User: The target is an NlpC/P60 domain-containing protein from Leuconostoc. Its site mixes aromatic rings with small and polar side chains, mostly on loops, so a binder has to cover nonpolar surface without stranding groups that need hydrogen bonds. How does a 75-residue helical minibinder handle that?

Target: MQNDYLKLALDNLGKTFNDYNSGRFVAQQLMRAQVPLPEGSHWDASPAHLIKQMHHLLGVLQATPGDLLFWGTQNAPYEVGIYVGGNHFIAVNNGDHVAKIQTLSRNWYPCIAGSIF

Starting binder: MTREEILEVVREGVRNGKTKKEVLDEILDLLAKLGQHNFAQAFHREAMASDDGDQASLEAFERILDAVEAKLAAQ

Co-folded model of the target and the binder:
Amino acid sequence: MQNDYLKLALDNLGKTFNDYNSGRFVAQQLMRAQVPLPEGSHWDASPAHLIKQMHHLLGVLQATPGDLLFWGTQNAPYEVGIYVGGNHFIAVNNGDHVAKIQTLSRNWYPCIAGSIF
Amino acid sequence: MTREEILEVVREGVRNGKTKKEVLDEILDLLAKLGQHNFAQAFHREAMASDDGDQASLEAFERILDAVEAKLAAQ
Repeated sequence: MQNDYLKLALDNLGKTFNDYNSGRFVAQQLMRAQVPLPEGSHWDASPAHLIKQMHHLLGVLQATPGDLLFWGTQNAPYEVGIYVGGNHFIAVNNGDHVAKIQTLSRNWYPCIAGSIF
Repeated sequence: MTREEILEVVREGVRNGKTKKEVLDEILDLLAKLGQHNFAQAFHREAMASDDGDQASLEAFERILDAVEAKLAAQ
């Protein structure tokens, strides 16, 4: 169960998700894996909505595969991805809307991580 | 947000002695709440790539906005 949504996300590598923000991509994988979220995973699953659904928040360096990573501020993140380990994450980029594995970098770094449990 | 709305946040931050990070976070928060996620990402990347020191500066954010606008226009 914990890794099912990560596996589903990885199955989408290279696919385009037009009309999406990054939160919708993540929420879809959680929904397909039947991960229970307090308010459900619907089309309003923005990064700001998802961060409020986390069981707890933690430092990025403490994240393990399957934890979510959030960019921006804790109050209003604008981007979310799924940590895959090894300083890598999968996300749909707002610009090209392609699901990609990307490497964490100092000039674009998450503000916080979240554990679903 | 327009360029002028962003610059007004910067001017207010400078008047109040805010750091670059504090002003950046306020702008990112506003962009996120308006759903301008692509602009927010581009702005965040340019602000972190810029070598401006810790103090908020109108000139620094003007350069950041110029770079962001140029990159988005090339898409």

Reply: All structures and binding effects here are computed; none of these binders has been made or assayed. The binder's helix 2 lies against target T73, N75, A76 and Y78, while helix 3 meets target Y78, N94, N107 and W108. Each variant is compared with the working design, the best so far, which is initially the starting binder.

User: What does A to V at position 40 do?

Reply: It underperforms badly in silico. Binder A40, on helix 3, rests its methyl group against target Y78, and with valine no reliable binding arrangement emerges. The branched side chain probably needs more room than the ring leaves.

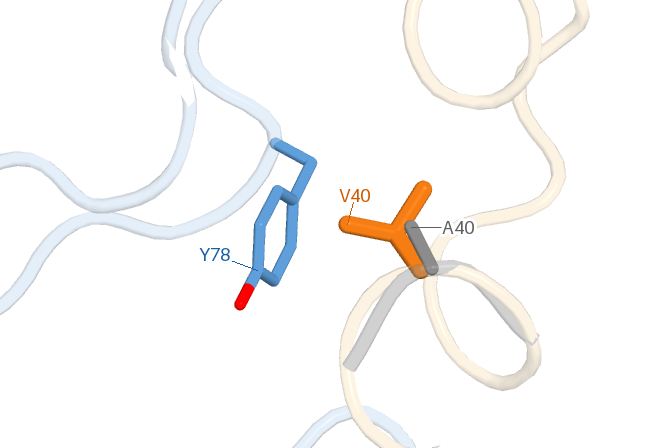
A to V at position 40, overlaid on the earlier pose, with the old side chain gray, the new one orange and target Y78 blue. Here and below, any dashes link polar atoms that lie close in one sampled model; only those that persist from model to model count as bonds in the text.

User: And K to R at position 33, on helix 2?

Reply: The prediction is about level. Lysine touches target A76, whereas arginine finds no lasting partner. Binder D29 gains packing against target T73 and A76, but binder H44 loses its packing against target Y78, so the shifts may cancel. The working design keeps K33.

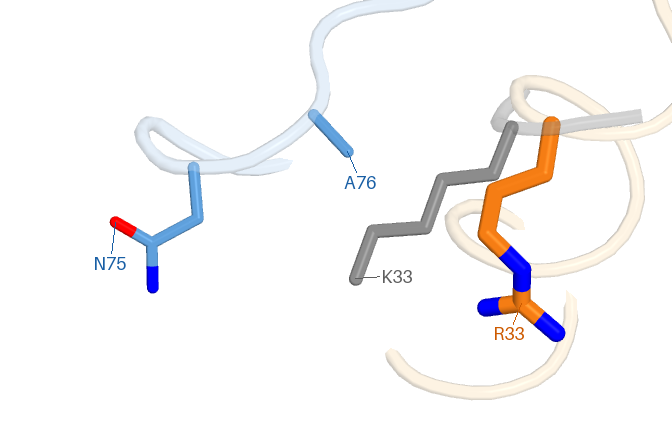
K to R at position 33, near target N75 and A76.

User: What about A to M at position 40?

Reply: It comes out far behind in the prediction. Alanine fits against target Y78, but the methionine variant cannot be placed with confidence. Although flexible, methionine may be too long to let helix 3 approach the ring.

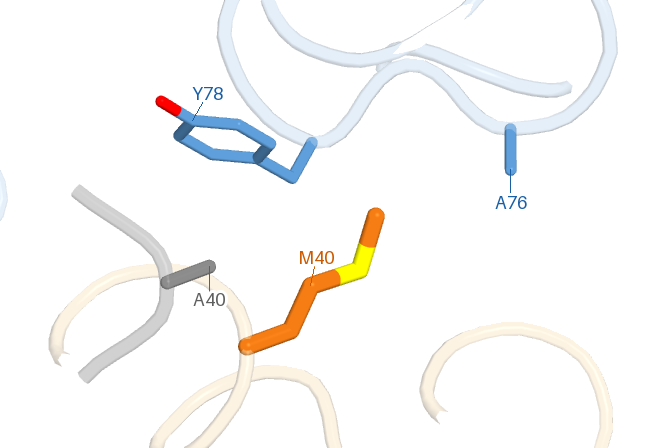
A to M at position 40, with target A76 and Y78.

User: How does D to E at position 29 fare?

Reply: It outperforms the working design in silico and is carried forward. On helix 2, aspartate hydrogen-bonds to target T73 and N75; glutamate instead lies against target A76. Its extra methylene plausibly adds packing while letting the charge stay hydrated. Exposed hydrogen bonds compete with water, so giving them up can cost little.

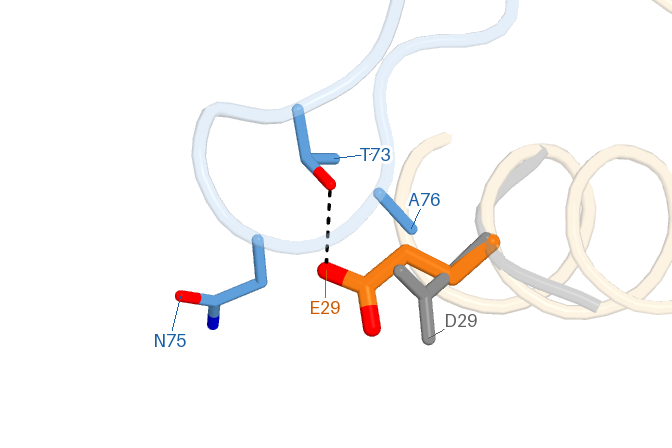
D to E at position 29, beside target T73, N75 and A76.

User: What happens with Q to R at position 41, on helix 3?

Reply: The two are roughly tied in silico, so Q41 stays. Arginine preserves glutamine's packing against target Y78 and W108 and adds a salt bridge to target E79. The cost of drawing both charges away from water may offset their attraction.

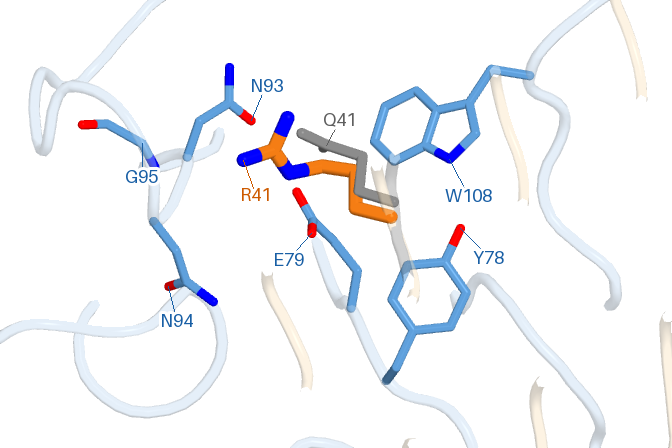
Q to R at position 41, among target Y78, E79 and W108.

User: And E to V at position 29?

Reply: This mutation is predicted to destabilize the complex severely. Glutamate reaches target A76, while valine leaves the binder without a convincing placement. Shorter reach, lost charge and valine's poorer fit to helices could all contribute.

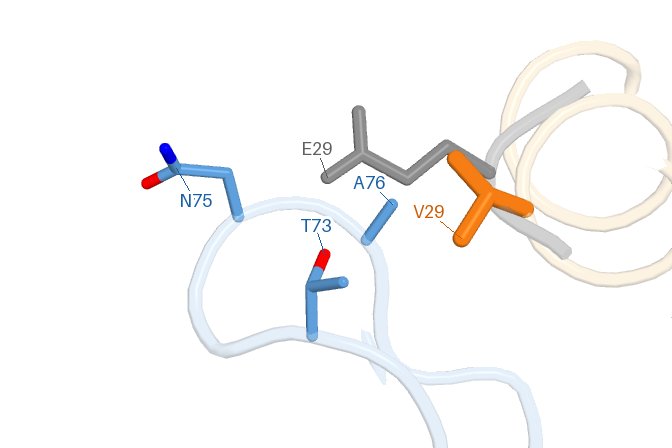
E to V at position 29, near target T73, N75 and A76.

User: Suppose we combine A to L at position 32, H to F at 37 and R to I at 45.

Reply: That variant falls far behind in the prediction. Binder A32, on helix 2, nestles against target A76 and Y78; on helix 3, H37 meets target Y78 and R45 meets target W108. After the mutations, no dependable complex is modelled. Crowding by leucine is plausible, but no single mutation can be blamed.

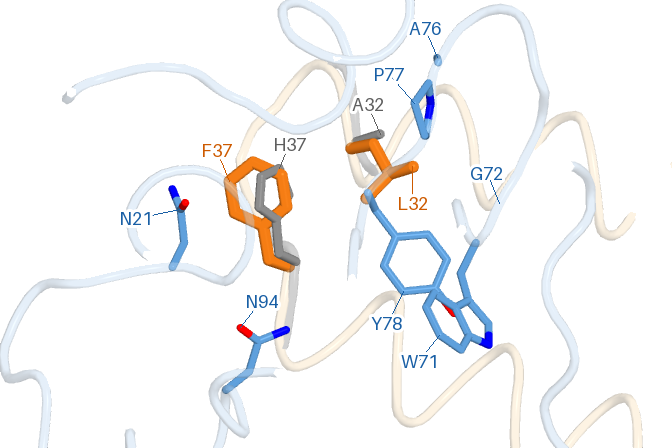
H to F at position 37 and A to L at 32, overlaid on the earlier pose near target A76 and Y78.

User: What about D to L at position 25, L to I at 28 and A to S at 49?

Reply: Together they underperform in silico. On helix 2, D25 packs against target T73, whereas L25 only grazes target G72 and T73. Binder I28 keeps leucine's contact with target Y78 and adds G72. Position 49, on helix 3, just brushes target N107 either way. Binder E29 also loses target A76, suggesting that helix 2 sits less snugly.

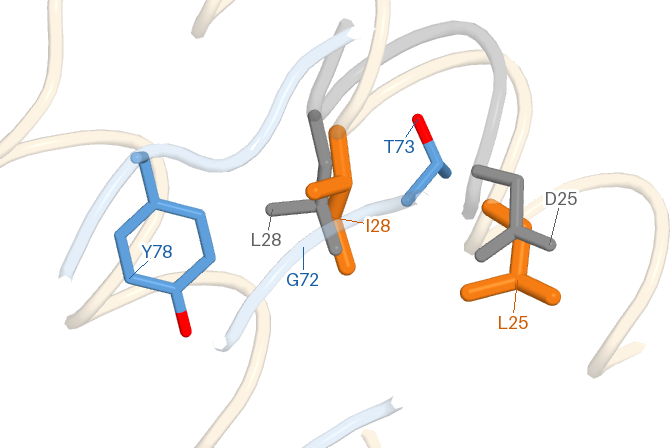
L to I at position 28 and D to L at 25, with target G72, T73 and Y78.

User: What does A to M at position 40 do now that the binder carries E29?

Reply: It again underperforms by a wide margin in silico. Alanine's contact with target Y78 gives way to an uncertain placement of the whole binder, so E29 apparently cannot compensate for the bulk.

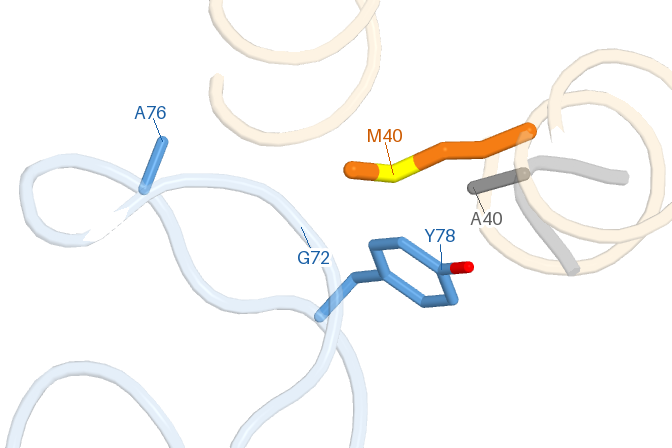
A to M at position 40, beside target G72, A76 and Y78.

User: How about H to R at position 37, N to F at 38 and A to L at 40?

Reply: These helix 3 mutations are predicted to destabilize the complex greatly. Binder H37 and A40 both touch target Y78, and binder N38 skims target N94 and G95; the variant has no trustworthy bound arrangement. Leucine at 40 is a suspect, given the other enlargements there, but its effect is not isolated.

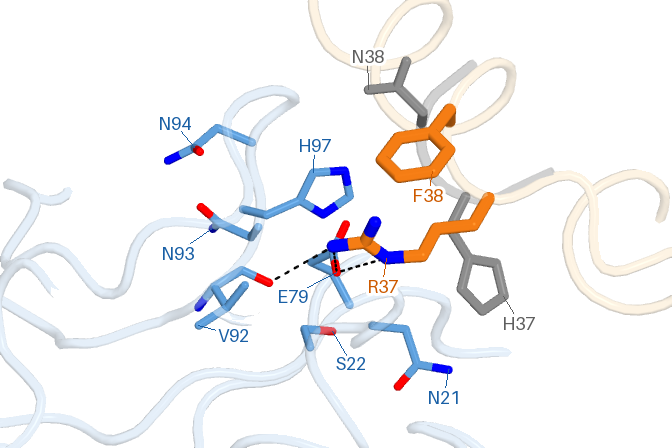
H to R at position 37 and N to F at 38, near target N21, E79 and N94.

User: And E to L at position 29, A to Y at 32 and H to V at 37?

Reply: The prediction puts this variant far behind. The original three side chains cover target A76 and Y78, and their replacements yield no credible docking. Tyrosine may overfill alanine's space, though the other mutations could matter as much.

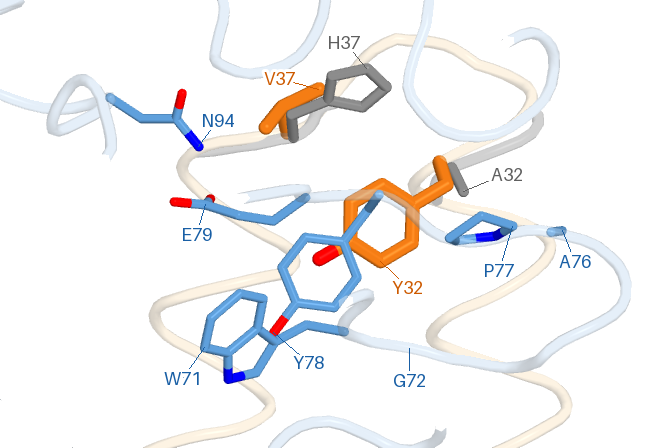
A to Y at position 32 and H to V at 37, overlaid on the earlier pose near target A76, Y78 and N94.

User: What does H to L at position 37 do alone?

Reply: It comes out behind in the prediction. Leucine retains histidine's contact with target Y78 and adds target N21, so contacts alone do not explain the decline. Perhaps this partly polar spot prefers a flat ring with a polar group.

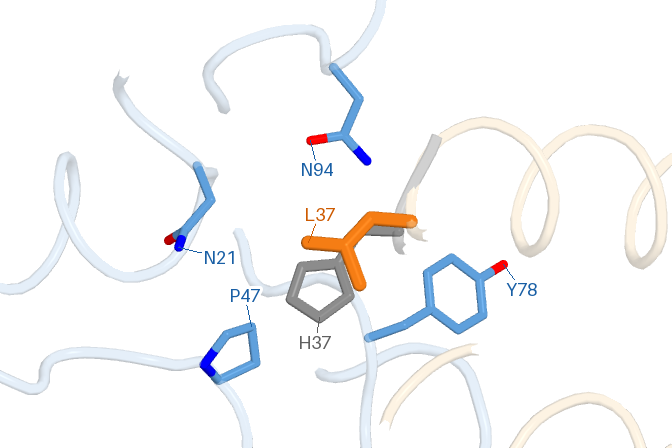
H to L at position 37, among target N21, P47, Y78 and N94.

User: And H to Y at position 37?

Reply: Tyrosine is predicted to stabilize the complex, and it joins E29 in the working design. It keeps the contact with target Y78 and extends to target N21 and P47. Aromatic rings pair well with proline and with other rings, and the hydroxyl tolerates polar surroundings, which may explain the advantage.

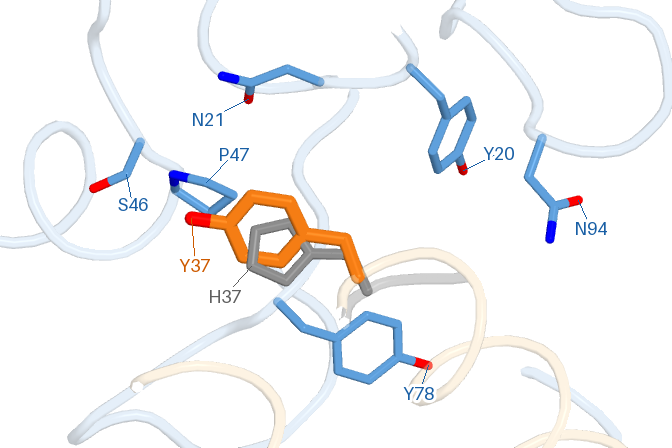
H to Y at position 37, among target N21, P47, Y78 and N94.

User: What about K to R at position 33, A to V at 42 and D to P at 51?

Reply: The combination comes out ahead in the prediction, and all three are kept. Binder R33 touches target A76 as lysine does. Positions 42, on helix 3, and 51, in a loop, have no persistent target contact before or after. Binder N38, however, gains a hydrogen bond to the backbone of target G95. Valine or the rigid proline might adjust how helix 3 sits, but the credit cannot be assigned; R33 alone is about neutral in the starting binder.

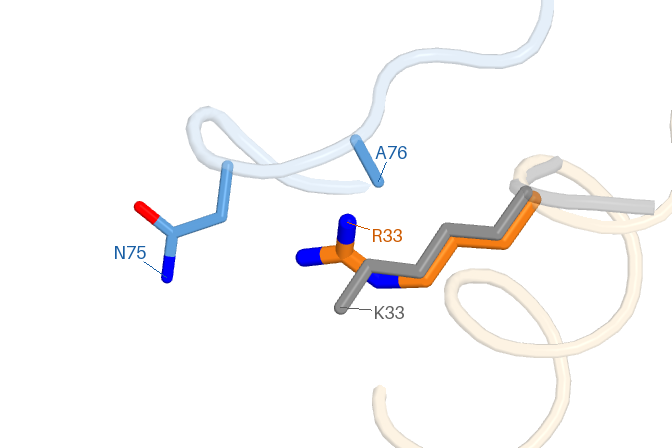
K to R at position 33, beside target N75 and A76.

User: How do A to V at position 40, Q to R at 41 and R to W at 45 fare together?

Reply: They underperform in silico. Binder V40 still meets target Y78, and W45 takes over arginine's contact with target W108. Binder R41 keeps target W108, adding target Y78, N94 and a salt bridge to E79, while binder Y37 and N38 reach target Y20. Yet binder L28 loses target Y78, and binder N38 loses both target N94 and the G95 hydrogen bond. The bulkier face may shift the helices, trading away more useful contacts than it gains.

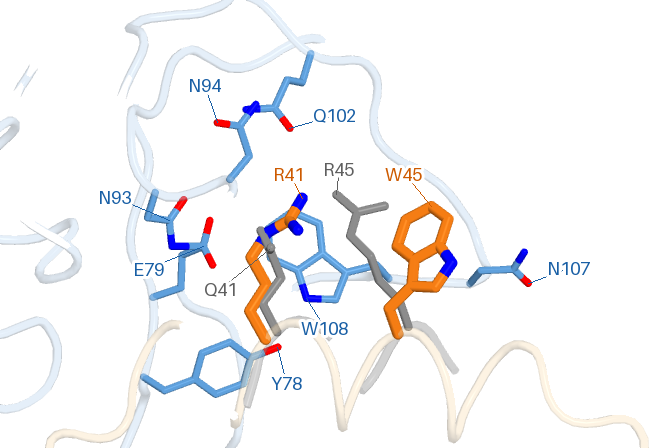
Q to R at position 41 and R to W at 45, with target Y78, E79, N94 and W108.

User: And E to A at position 29, H to I at 44 and R to M at 45?

Reply: This set is predicted to destabilize the complex heavily, leaving no well-defined binding mode. Binder H44, on helix 3, hydrogen-bonds to target Y78 and packs against both it and target W108. Isoleucine cannot make that bond. Binder E29 and R45, which touch target A76 and W108 respectively, also change, so the cause may be shared.

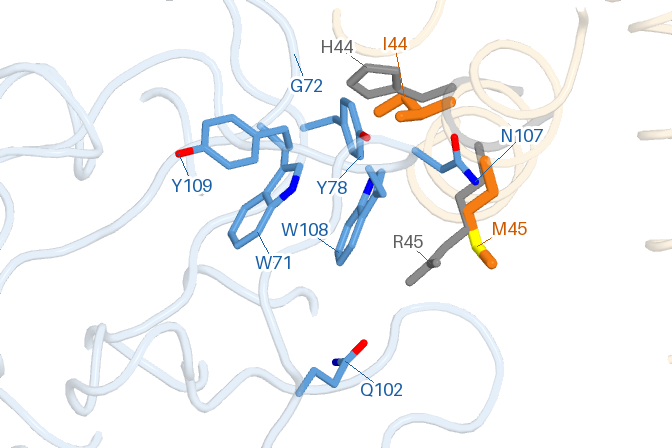
H to I at position 44 and R to M at 45, overlaid on the earlier pose near target Y78 and W108.

User: What happens with F to Y at position 39, Q to M at 41 and H to E at 44?

Reply: The variant underperforms sharply in silico. Position 39, on helix 3, has no consistent target partner with either ring. Binder M41 loses glutamine's contact with target W108, and E44 loses all of histidine's interactions with target Y78 and W108. A carboxylate probably suits those aromatic surfaces poorly, although that mutation is not isolated.

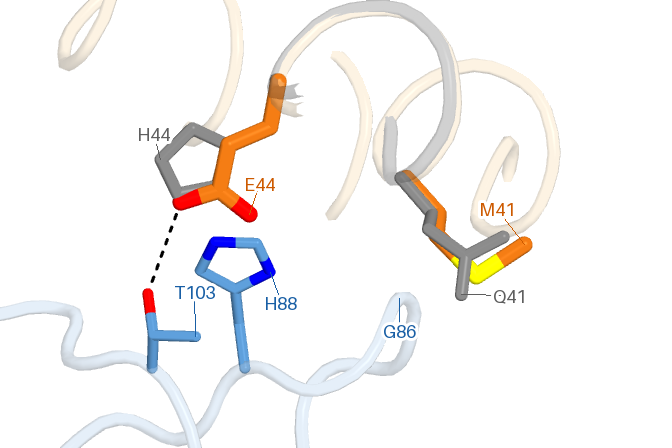
H to E at position 44 and Q to M at 41, with the old binder overlaid on the new pose near target G86, H88 and T103.

User: Which design is best overall, and what does this target want from a binder?

Reply: The best carries E29, R33, Y37, V42 and P51. It comes out far ahead of the starting binder in the prediction, with a confidently modelled interface.

Its sequence is: MTREEILEVVREGVRNGKTKKEVLDEILELLARLGQYNFAQVFHREAMASPDGDQASLEAFERILDAVEAKLAAQ

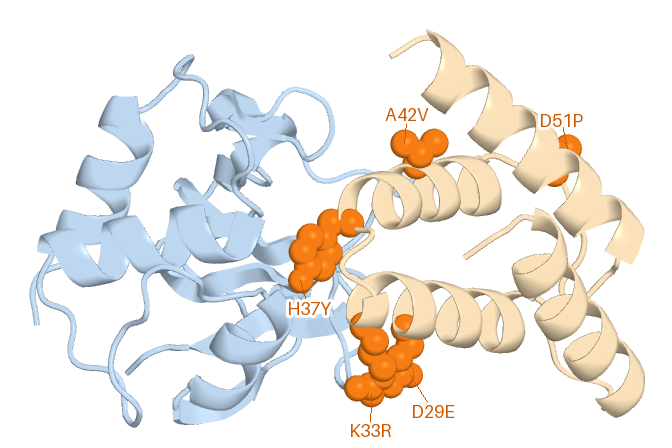
The whole final complex, with the target pale blue, the binder pale orange and side chains that differ from the start as orange spheres.

The predictions favor surrounding target Y78 with binder L28, A32, Y37, A40 and H44. Single mutations support alanine at 40, tyrosine over histidine or leucine at 37, and glutamate over aspartate or valine at 29, beside target A76. A small residue at 32 and a hydrogen-bonding ring at 44 also appear preferred, though that evidence comes only from combined mutations.

Around this center, binder D25 and R33 meet target T73 and A76, and the amide of binder N38 bonds to the backbone of target G95. Long side chains cover the other flank, with binder Q41 and R45 against target W108 and binder M48 against target N107.

The predictions argue against enlarging position 40, and against assuming that an added salt bridge or more hydrophobic bulk will help. They favor extra contact that preserves the close fit around target Y78.